Researcher: The target is a bacterial rhodanese-related sulfurtransferase.

Target sequence: MSNLLTSLQNWYKSKCDGVWEHSYGIEIDTLDNPGWRVSLSGENNKKNINIFLERSDKNWVSIKADSNEFVAYGGIDNLDEMLHHALIWIKNEKIVLDD

Starting minibinder: QRDSRDTARALFELTDERGNTAPFLAELTADELAALRARAERRGEGPLTKIFPVQVAGKTERVRVEASRRRGESPEIEPLPGNDRVRLLPV

Folding the sequences together gives this model.
Amino acid sequence: MSNLLTSLQNWYKSKCDGVWEHSYGIEIDTLDNPGWRVSLSGENNKKNINIFLERSDKNWVSIKADSNEFVAYGGIDNLDEMLHHALIWIKNEKIVLDD
Amino acid sequence: QRDSRDTARALFELTDERGNTAPFLAELTADELAALRARAERRGEGPLTKIFPVQVAGKTERVRVEASRRRGESPEIEPLPGNDRVRLLPV
Repeated sequence: MSNLLTSLQNWYKSKCDGVWEHSYGIEIDTLDNPGWRVSLSGENNKKNINIFLERSDKNWVSIKADSNEFVAYGGIDNLDEMLHHALIWIKNEKIVLDD
Repeated sequence: QRDSRDTARALFELTDERGNTAPFLAELTADELAALRARAERRGEGPLTKIFPVQVAGKTERVRVEASRRRGESPEIEPLPGNDRVRLLPV
């Protein structure tokens, strides 16, 4: 989806400061069997994600994210879903409640 | 898991939804090891996943784990991120 790709591009652009991008970033890679691996690093204060869904050999996701890092594996059909979760993670900061 | 031998296997524990546990040995074949080595040489890092049948409480579960290798390093076999039902057992 064009909105997903634009959102990832804007995220990366917003993080780059001449230093951060030497240690952190985004990786989208293929698995030999087949499938996808997606990682995003270099965040802070993000909500945890823990998703494990095995729908079929071609349709599965296994995702873990903490405050700093998002790592997802998925089947050949699951790249769009994995990127959607990555964008949710990017946008979900800890809630600060004012009284 | 980081001894001086080429590590082609790892021992895990599966916990099912009811809390029953079973150990299983995740072992890569020679072909899978060769594929990891070739991909690491070509790309610097080359993960794959593999499904193991595991008997727990009289039922067969299908358990997927991740295997990877960086150029010049030994292979690693690990639980997939997000799958809390599988843990690496100490040797």

Modeller: Every structure and outcome here is predicted, and none is measured.

Researcher: Does the binder mutation R64I strengthen its hold on the target?

Modeller: No, predicted binding gets weaker. Arg64, on a binder strand, forms a salt bridge with target Glu54 and rests against Trp60. Isoleucine lacks the charge and reach for that, which may explain why the variant has no reliable placement. The start remains the parent sequence, the best so far.

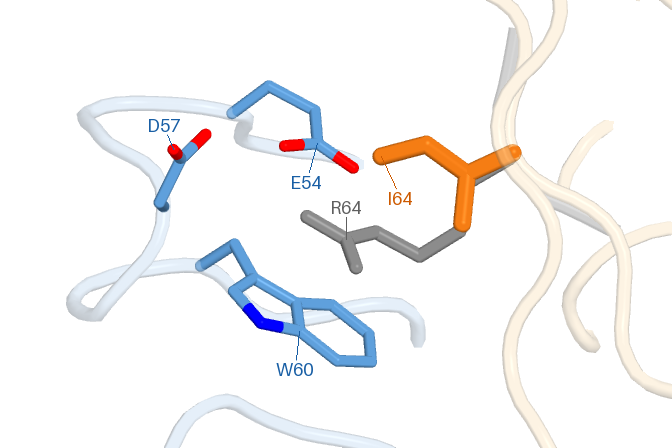
R64I overlaid on the parent pose, with the old side chain gray, the new one orange, and target Glu54, Asp57 and Trp60 blue. Throughout, dashed lines are the polar contacts of just the one model drawn; the description keeps to bonds found in a majority of the models.

Researcher: What is the expected binding outcome of R39H+R64T?

Modeller: Probably diminished binding. Arg39, on the binder's helix, pairs with target Asp29 and Asp32 and hydrogen-bonds to Thr30. Shorter, largely neutral residues replace both it and Arg64, and no convincing complex emerges. Lost charge pairing is a plausible cause.

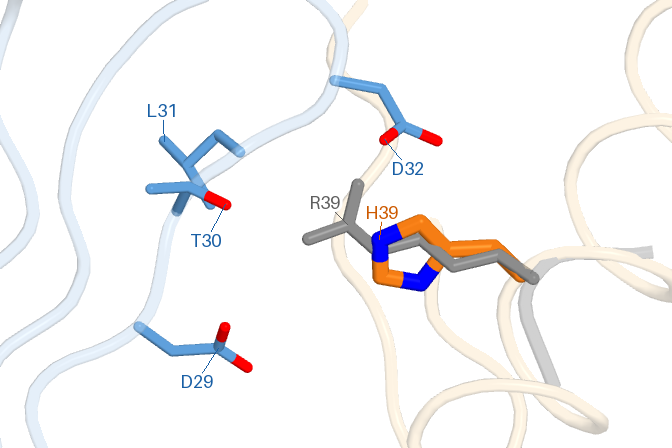
R39H overlaid on the parent pose, near target Asp29, Thr30 and Asp32.

Researcher: What is the net effect on binding of G82N?

Modeller: A predicted net loss. Binder Gly82 sits in a loop that skims the target strands around Phe52 and Ile63. A side chain might crowd that approach or reshape the loop, but the variant's position is too uncertain to tell.

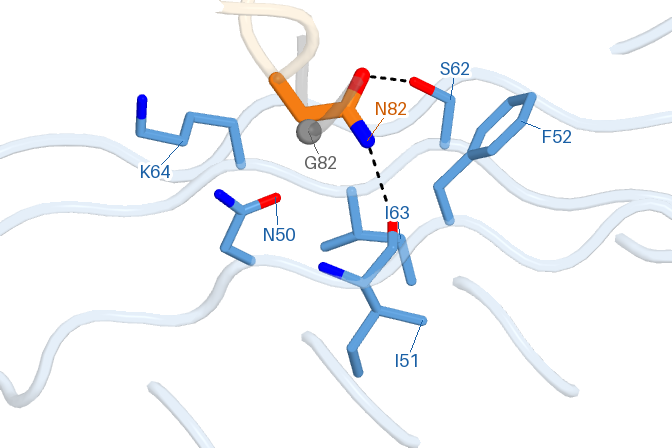
G82N beside target Asn50, Phe52 and Ile63.

Researcher: Does P81A strengthen the binder's grip?

Modeller: No, modelled binding weakens. Binder Pro81 makes backbone hydrogen bonds with target Ser62 and Ile63 and leans on Tyr73. Alanine gives no dependable arrangement, suggesting that the proline ring helps hold the loop in shape.

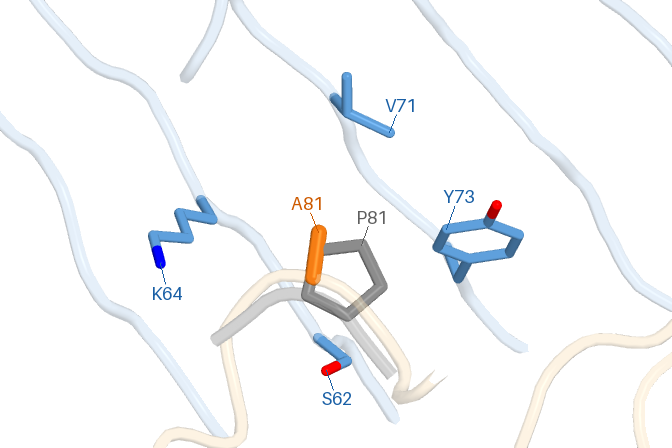
P81A beside target Ser62, Lys64 and Tyr73.

Researcher: What outcome is expected from P47Y?

Modeller: Probably improved binding. Pro47, on a binder strand, touches target Leu31 and Arg37. Tyrosine keeps both contacts, reaches target Tyr73 and hydrogen-bonds to Arg37. Its backbone also pairs with that of target Asp32, perhaps using the amide hydrogen that proline lacks. P47Y joins the parent sequence.

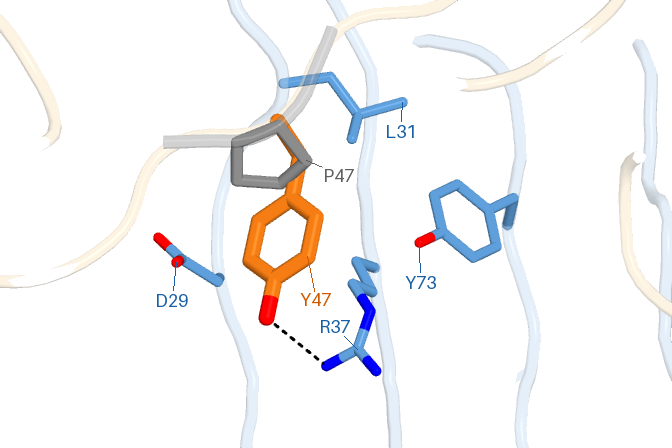
P47Y among target Leu31, Arg37 and Tyr73.

Researcher: What is the net effect of adding R43G+L80A?

Modeller: A large net loss in predicted binding. Binder Arg43 pairs with target Asp29 and hydrogen-bonds to Thr30, while binder Leu80 lies against target Ser62 and Tyr73. Trimming both leaves no credible docking, and their shares of the loss cannot be separated.

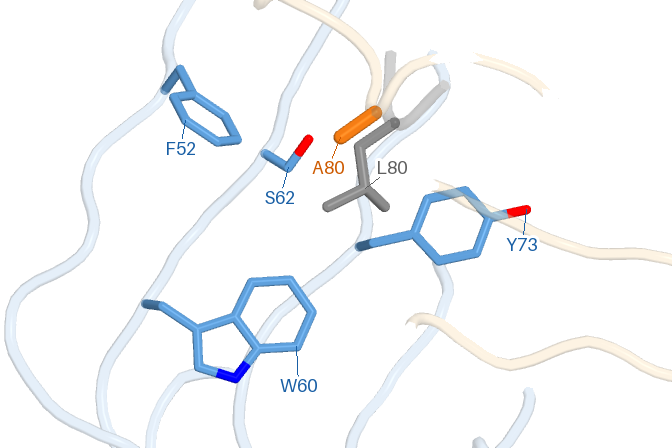
L80A near target Trp60, Ser62 and Tyr73.

Researcher: Does P81E+N83Y strengthen binding?

Modeller: No, it is predicted to be much weaker. Binder Pro81 now nestles against target Lys64, Val71 and Tyr73, and binder Asn83 meets target Phe52. The variant has no settled placement. Losing the rigid ring, adding charge or enlarging residue 83 could each disturb the loop.

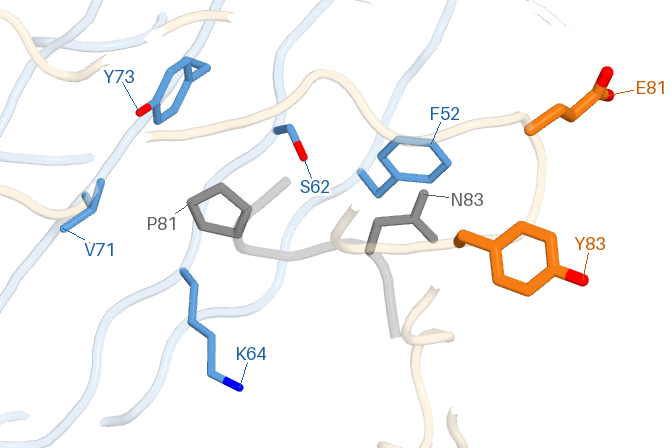
P81E+N83Y overlaid on the parent pose, near target Phe52, Val71 and Tyr73.

Researcher: What is the expected outcome of D84Q?

Modeller: Probably greatly diminished binding. Asp84, in the binder's loop, only grazes target Asn50 in this parent sequence, yet glutamine leaves the complex unresolved. The contacts do not explain so large an effect.

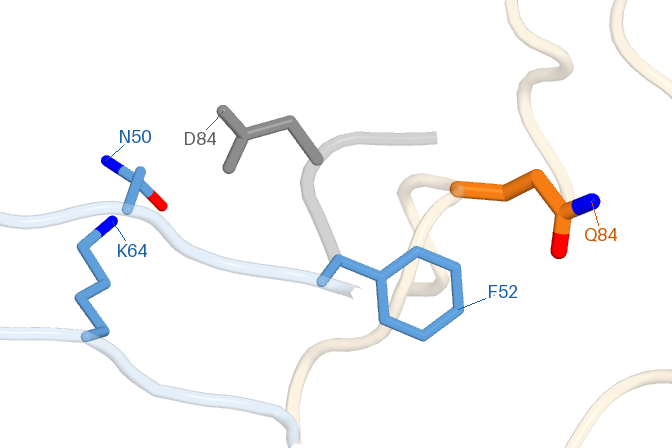
D84Q overlaid on the parent pose, near target Asn50, Phe52 and Lys64.

Researcher: What is the net effect of G82I+D84Y?

Modeller: A large computed loss in binding. Two small binder residues that scarcely meet the target become bulky, and no trustworthy fit results. The loop may lack room, though either mutation could be responsible.

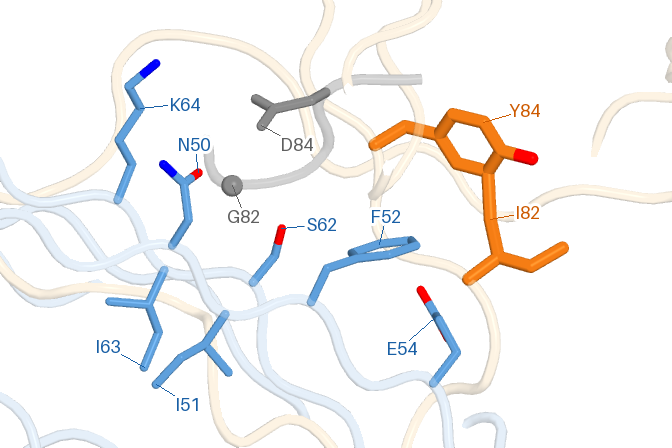
G82I+D84Y overlaid on the parent pose, near target Asn50, Phe52 and Ile63.

Researcher: Does R64Q+G82P tighten the hold?

Modeller: No, predicted binding gets far weaker. Glutamine cannot keep the salt bridge to target Glu54, and proline restricts a backbone that glycine leaves flexible. Either might account for the lack of a clear binding position.

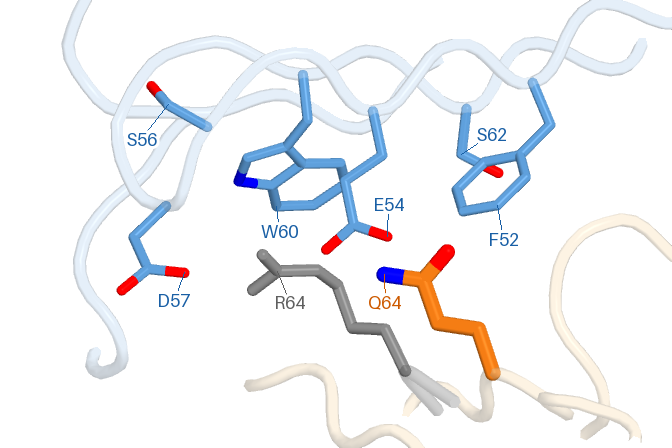
R64Q near target Glu54, Asp57 and Trp60.

Researcher: What should we expect from A35R?

Modeller: Probably improved binding, according to the prediction. Ala35, on the binder's helix, hardly reaches target Asp32. Arginine spans the gap, lying against that acidic loop residue and forming a salt bridge. A35R joins P47Y in the parent sequence.

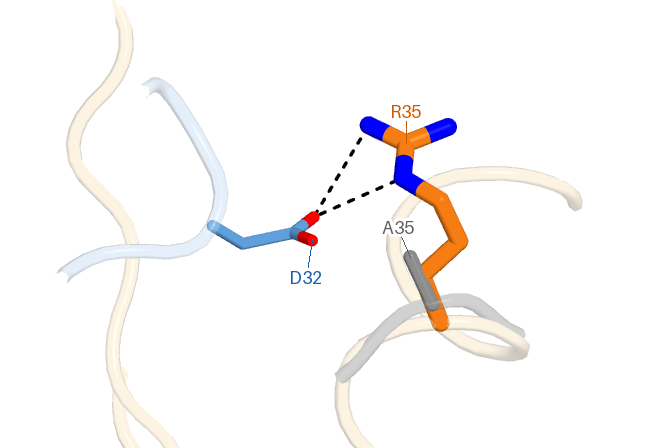
A35R beside target Asp32.

Researcher: What is the net effect of introducing D84T?

Modeller: A large net loss in modelled binding. Here binder Asp84 hydrogen-bonds to target Asn50, whereas the threonine variant cannot be placed reliably. A branched, neutral side chain seems a poor substitute for the carboxylate.

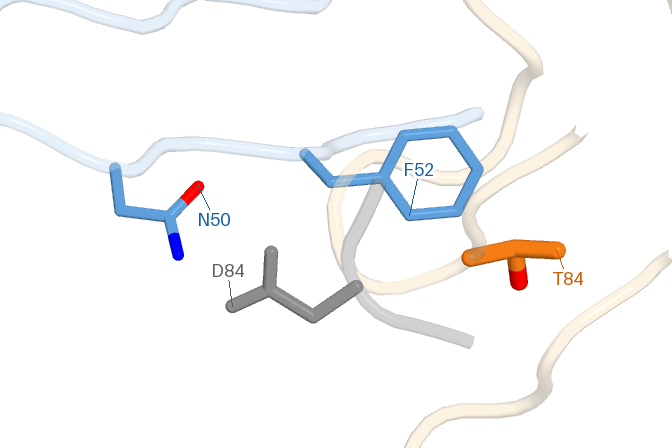
D84T overlaid on the parent pose, near target Asn50 and Phe52.

Researcher: Does R39G+R64A strengthen the interaction?

Modeller: No, computed binding gets much weaker. The binder gives up the side chains that engage target Asp29 and Thr30 in one patch and Glu54 and Trp60 in another. No convincing complex remains, plausibly because both anchors go together.

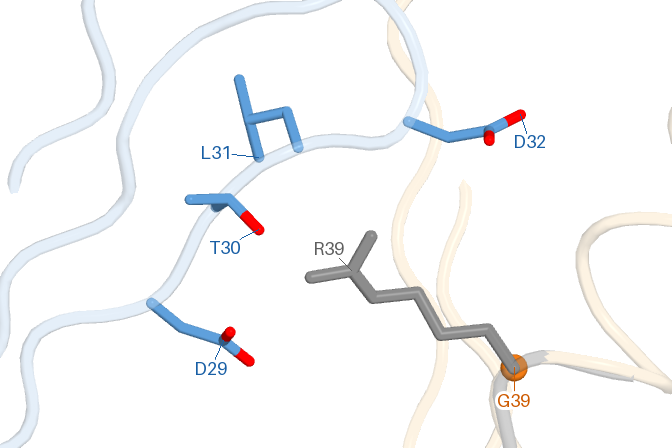
R39G overlaid on the parent pose, near target Asp29 and Thr30.

Researcher: What is the expected binding outcome of Q55R+E66I?

Modeller: Probably unchanged binding. Binder residue 55 has no consistent target contact either way. Binder Ile66 still meets target Tyr73, without glutamate's hydrogen bond. Elsewhere, binder Leu80 gains target Phe52, while binder Arg35 and Pro81 lose some contacts. These shifts may cancel, and neither mutation is kept.

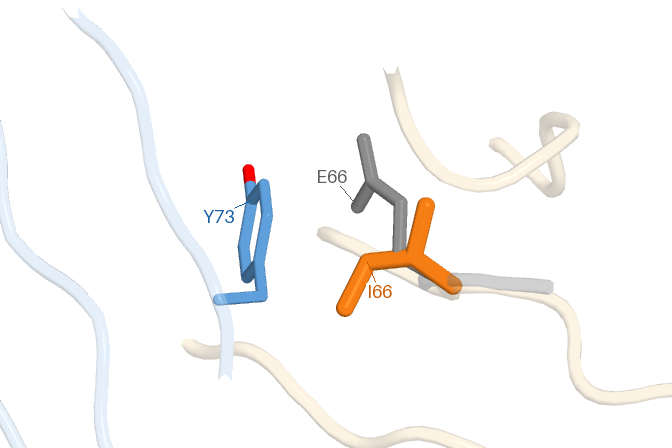
E66I beside target Tyr73.

Researcher: What is the net effect of N83W?

Modeller: A large predicted loss in binding. Binder Asn83 sits against target Phe52, but tryptophan yields no dependable fit. Although aromatic rings can stack, this one may be too large for the loop.

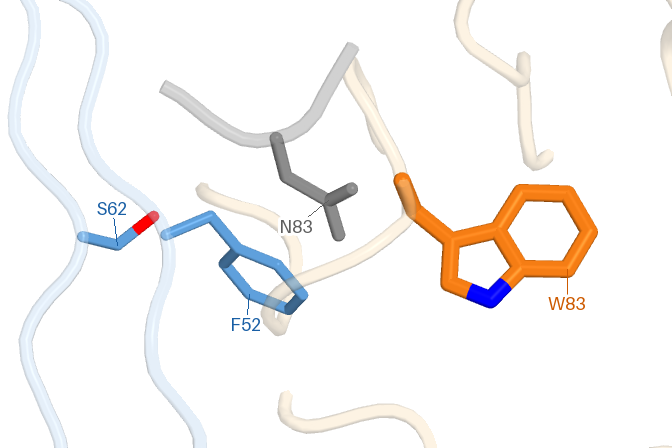
N83W overlaid on the parent pose, near target Phe52 and Ser62.

Researcher: Does Y47W+E66L strengthen the binder's hold?

Modeller: Yes, it greatly strengthens predicted binding. Binder Trp47 loses the hydrogen bond to target Arg37, but keeps the backbone bond to Asp32 and covers Asp29 and Leu31 as well as Arg37 and Tyr73. Binder Leu66 meets target Tyr73 without the former hydrogen bond.

Elsewhere, binder Arg64 gains a hydrogen bond to the backbone of target Asp57, and binder Glu45 no longer sits near the like-charged target Glu27, though binder Pro81 loses its bond to target Ile63. Broader nonpolar packing probably helps, but neither mutation can take sole credit. Both enter the parent sequence.

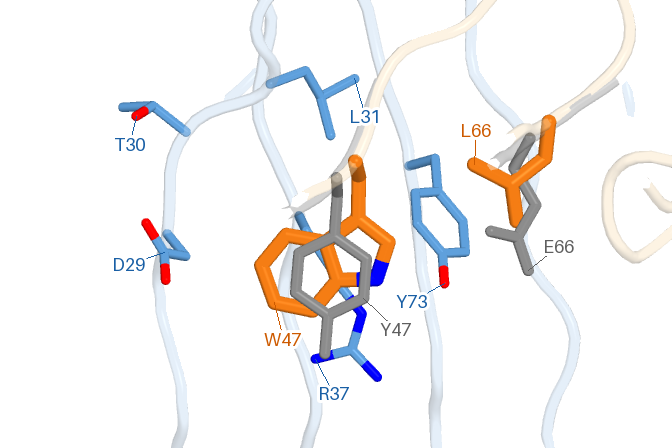
Y47W+E66L among target Asp29, Leu31, Arg37 and Tyr73.

Researcher: What outcome is expected from R35K+G82N?

Modeller: Probably diminished binding. Binder Lys35 only brushes target Asp32, losing the salt bridge. Binder Asn82 hydrogen-bonds to target Asn50 and the Ile63 backbone, while binder Asp84 loses its own bond to Asn50. A side chain can therefore fit at 82, though perhaps at a neighbour's expense. Either mutation could contribute, and neither is kept.

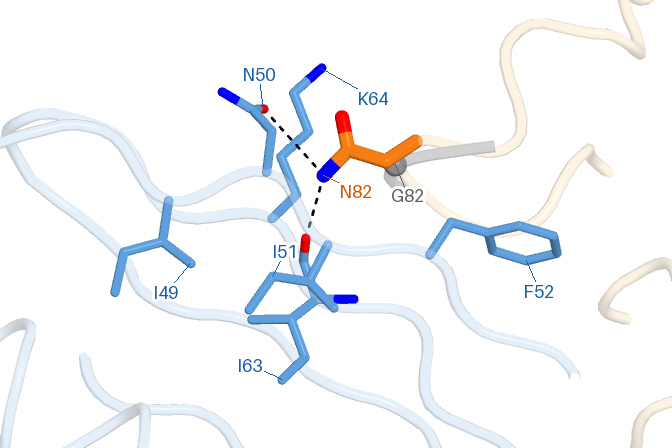
G82N beside target Asn50, Phe52 and Ile63.

Researcher: What is the net effect of D84V?

Modeller: A net loss in predicted binding. Valine cannot replace the hydrogen bond to target Asn50 and finds no lasting contact. Binder Trp47 also loses target Tyr73, and binder Leu80 loses target Phe52, suggesting a wider shift. The parent sequence stands.

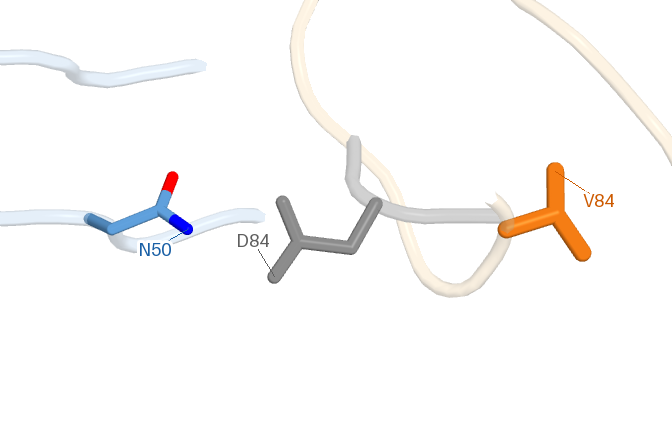
D84V beside target Asn50.

Researcher: Which design is best overall?

Modeller: The one carrying A35R+P47W+E66L, with a confidently modelled interface and far better predicted binding than the start.

Its sequence: QRDSRDTARALFELTDERGNTAPFLAELTADELARLRARAERRGEGWLTKIFPVQVAGKTERVRVLASRRRGESPEIEPLPGNDRVRLLPV

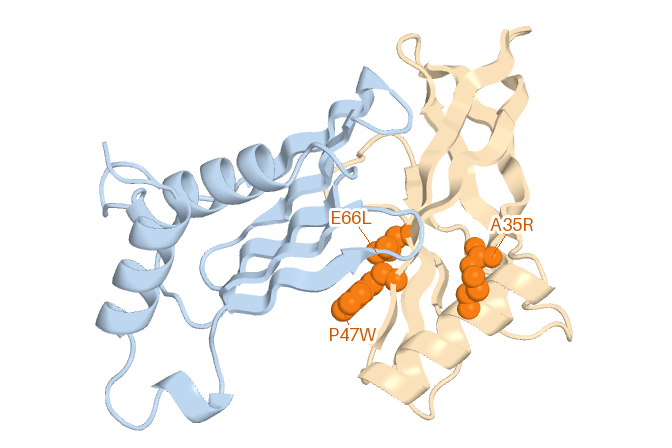
The final complex, with the target pale blue, the binder pale orange and the side chains of A35R+P47W+E66L as orange spheres.

Researcher: What does this target want from a binder?

Modeller: The predictions favor long, positive side chains facing its acidic patches: binder Arg35 at target Asp32, Arg39 at target Thr30, Arg62 at target Asp57, and Arg64 at target Glu54 and Trp60. They also favor a large aromatic at binder position 47 over target Leu31, Arg37 and Tyr73, best as tryptophan combined with leucine at 66. Binder Thr49 adds hydrogen bonds to target Asn33.

The binder loop fares best unchanged, with nonpolar Leu80, rigid Pro81, tiny Gly82, compact Asn83 against target Phe52, and acidic Asp84 beside target Asn50. The predictions argue against adding bulk to that loop, replacing its proline or aspartate, or shortening the interface arginines.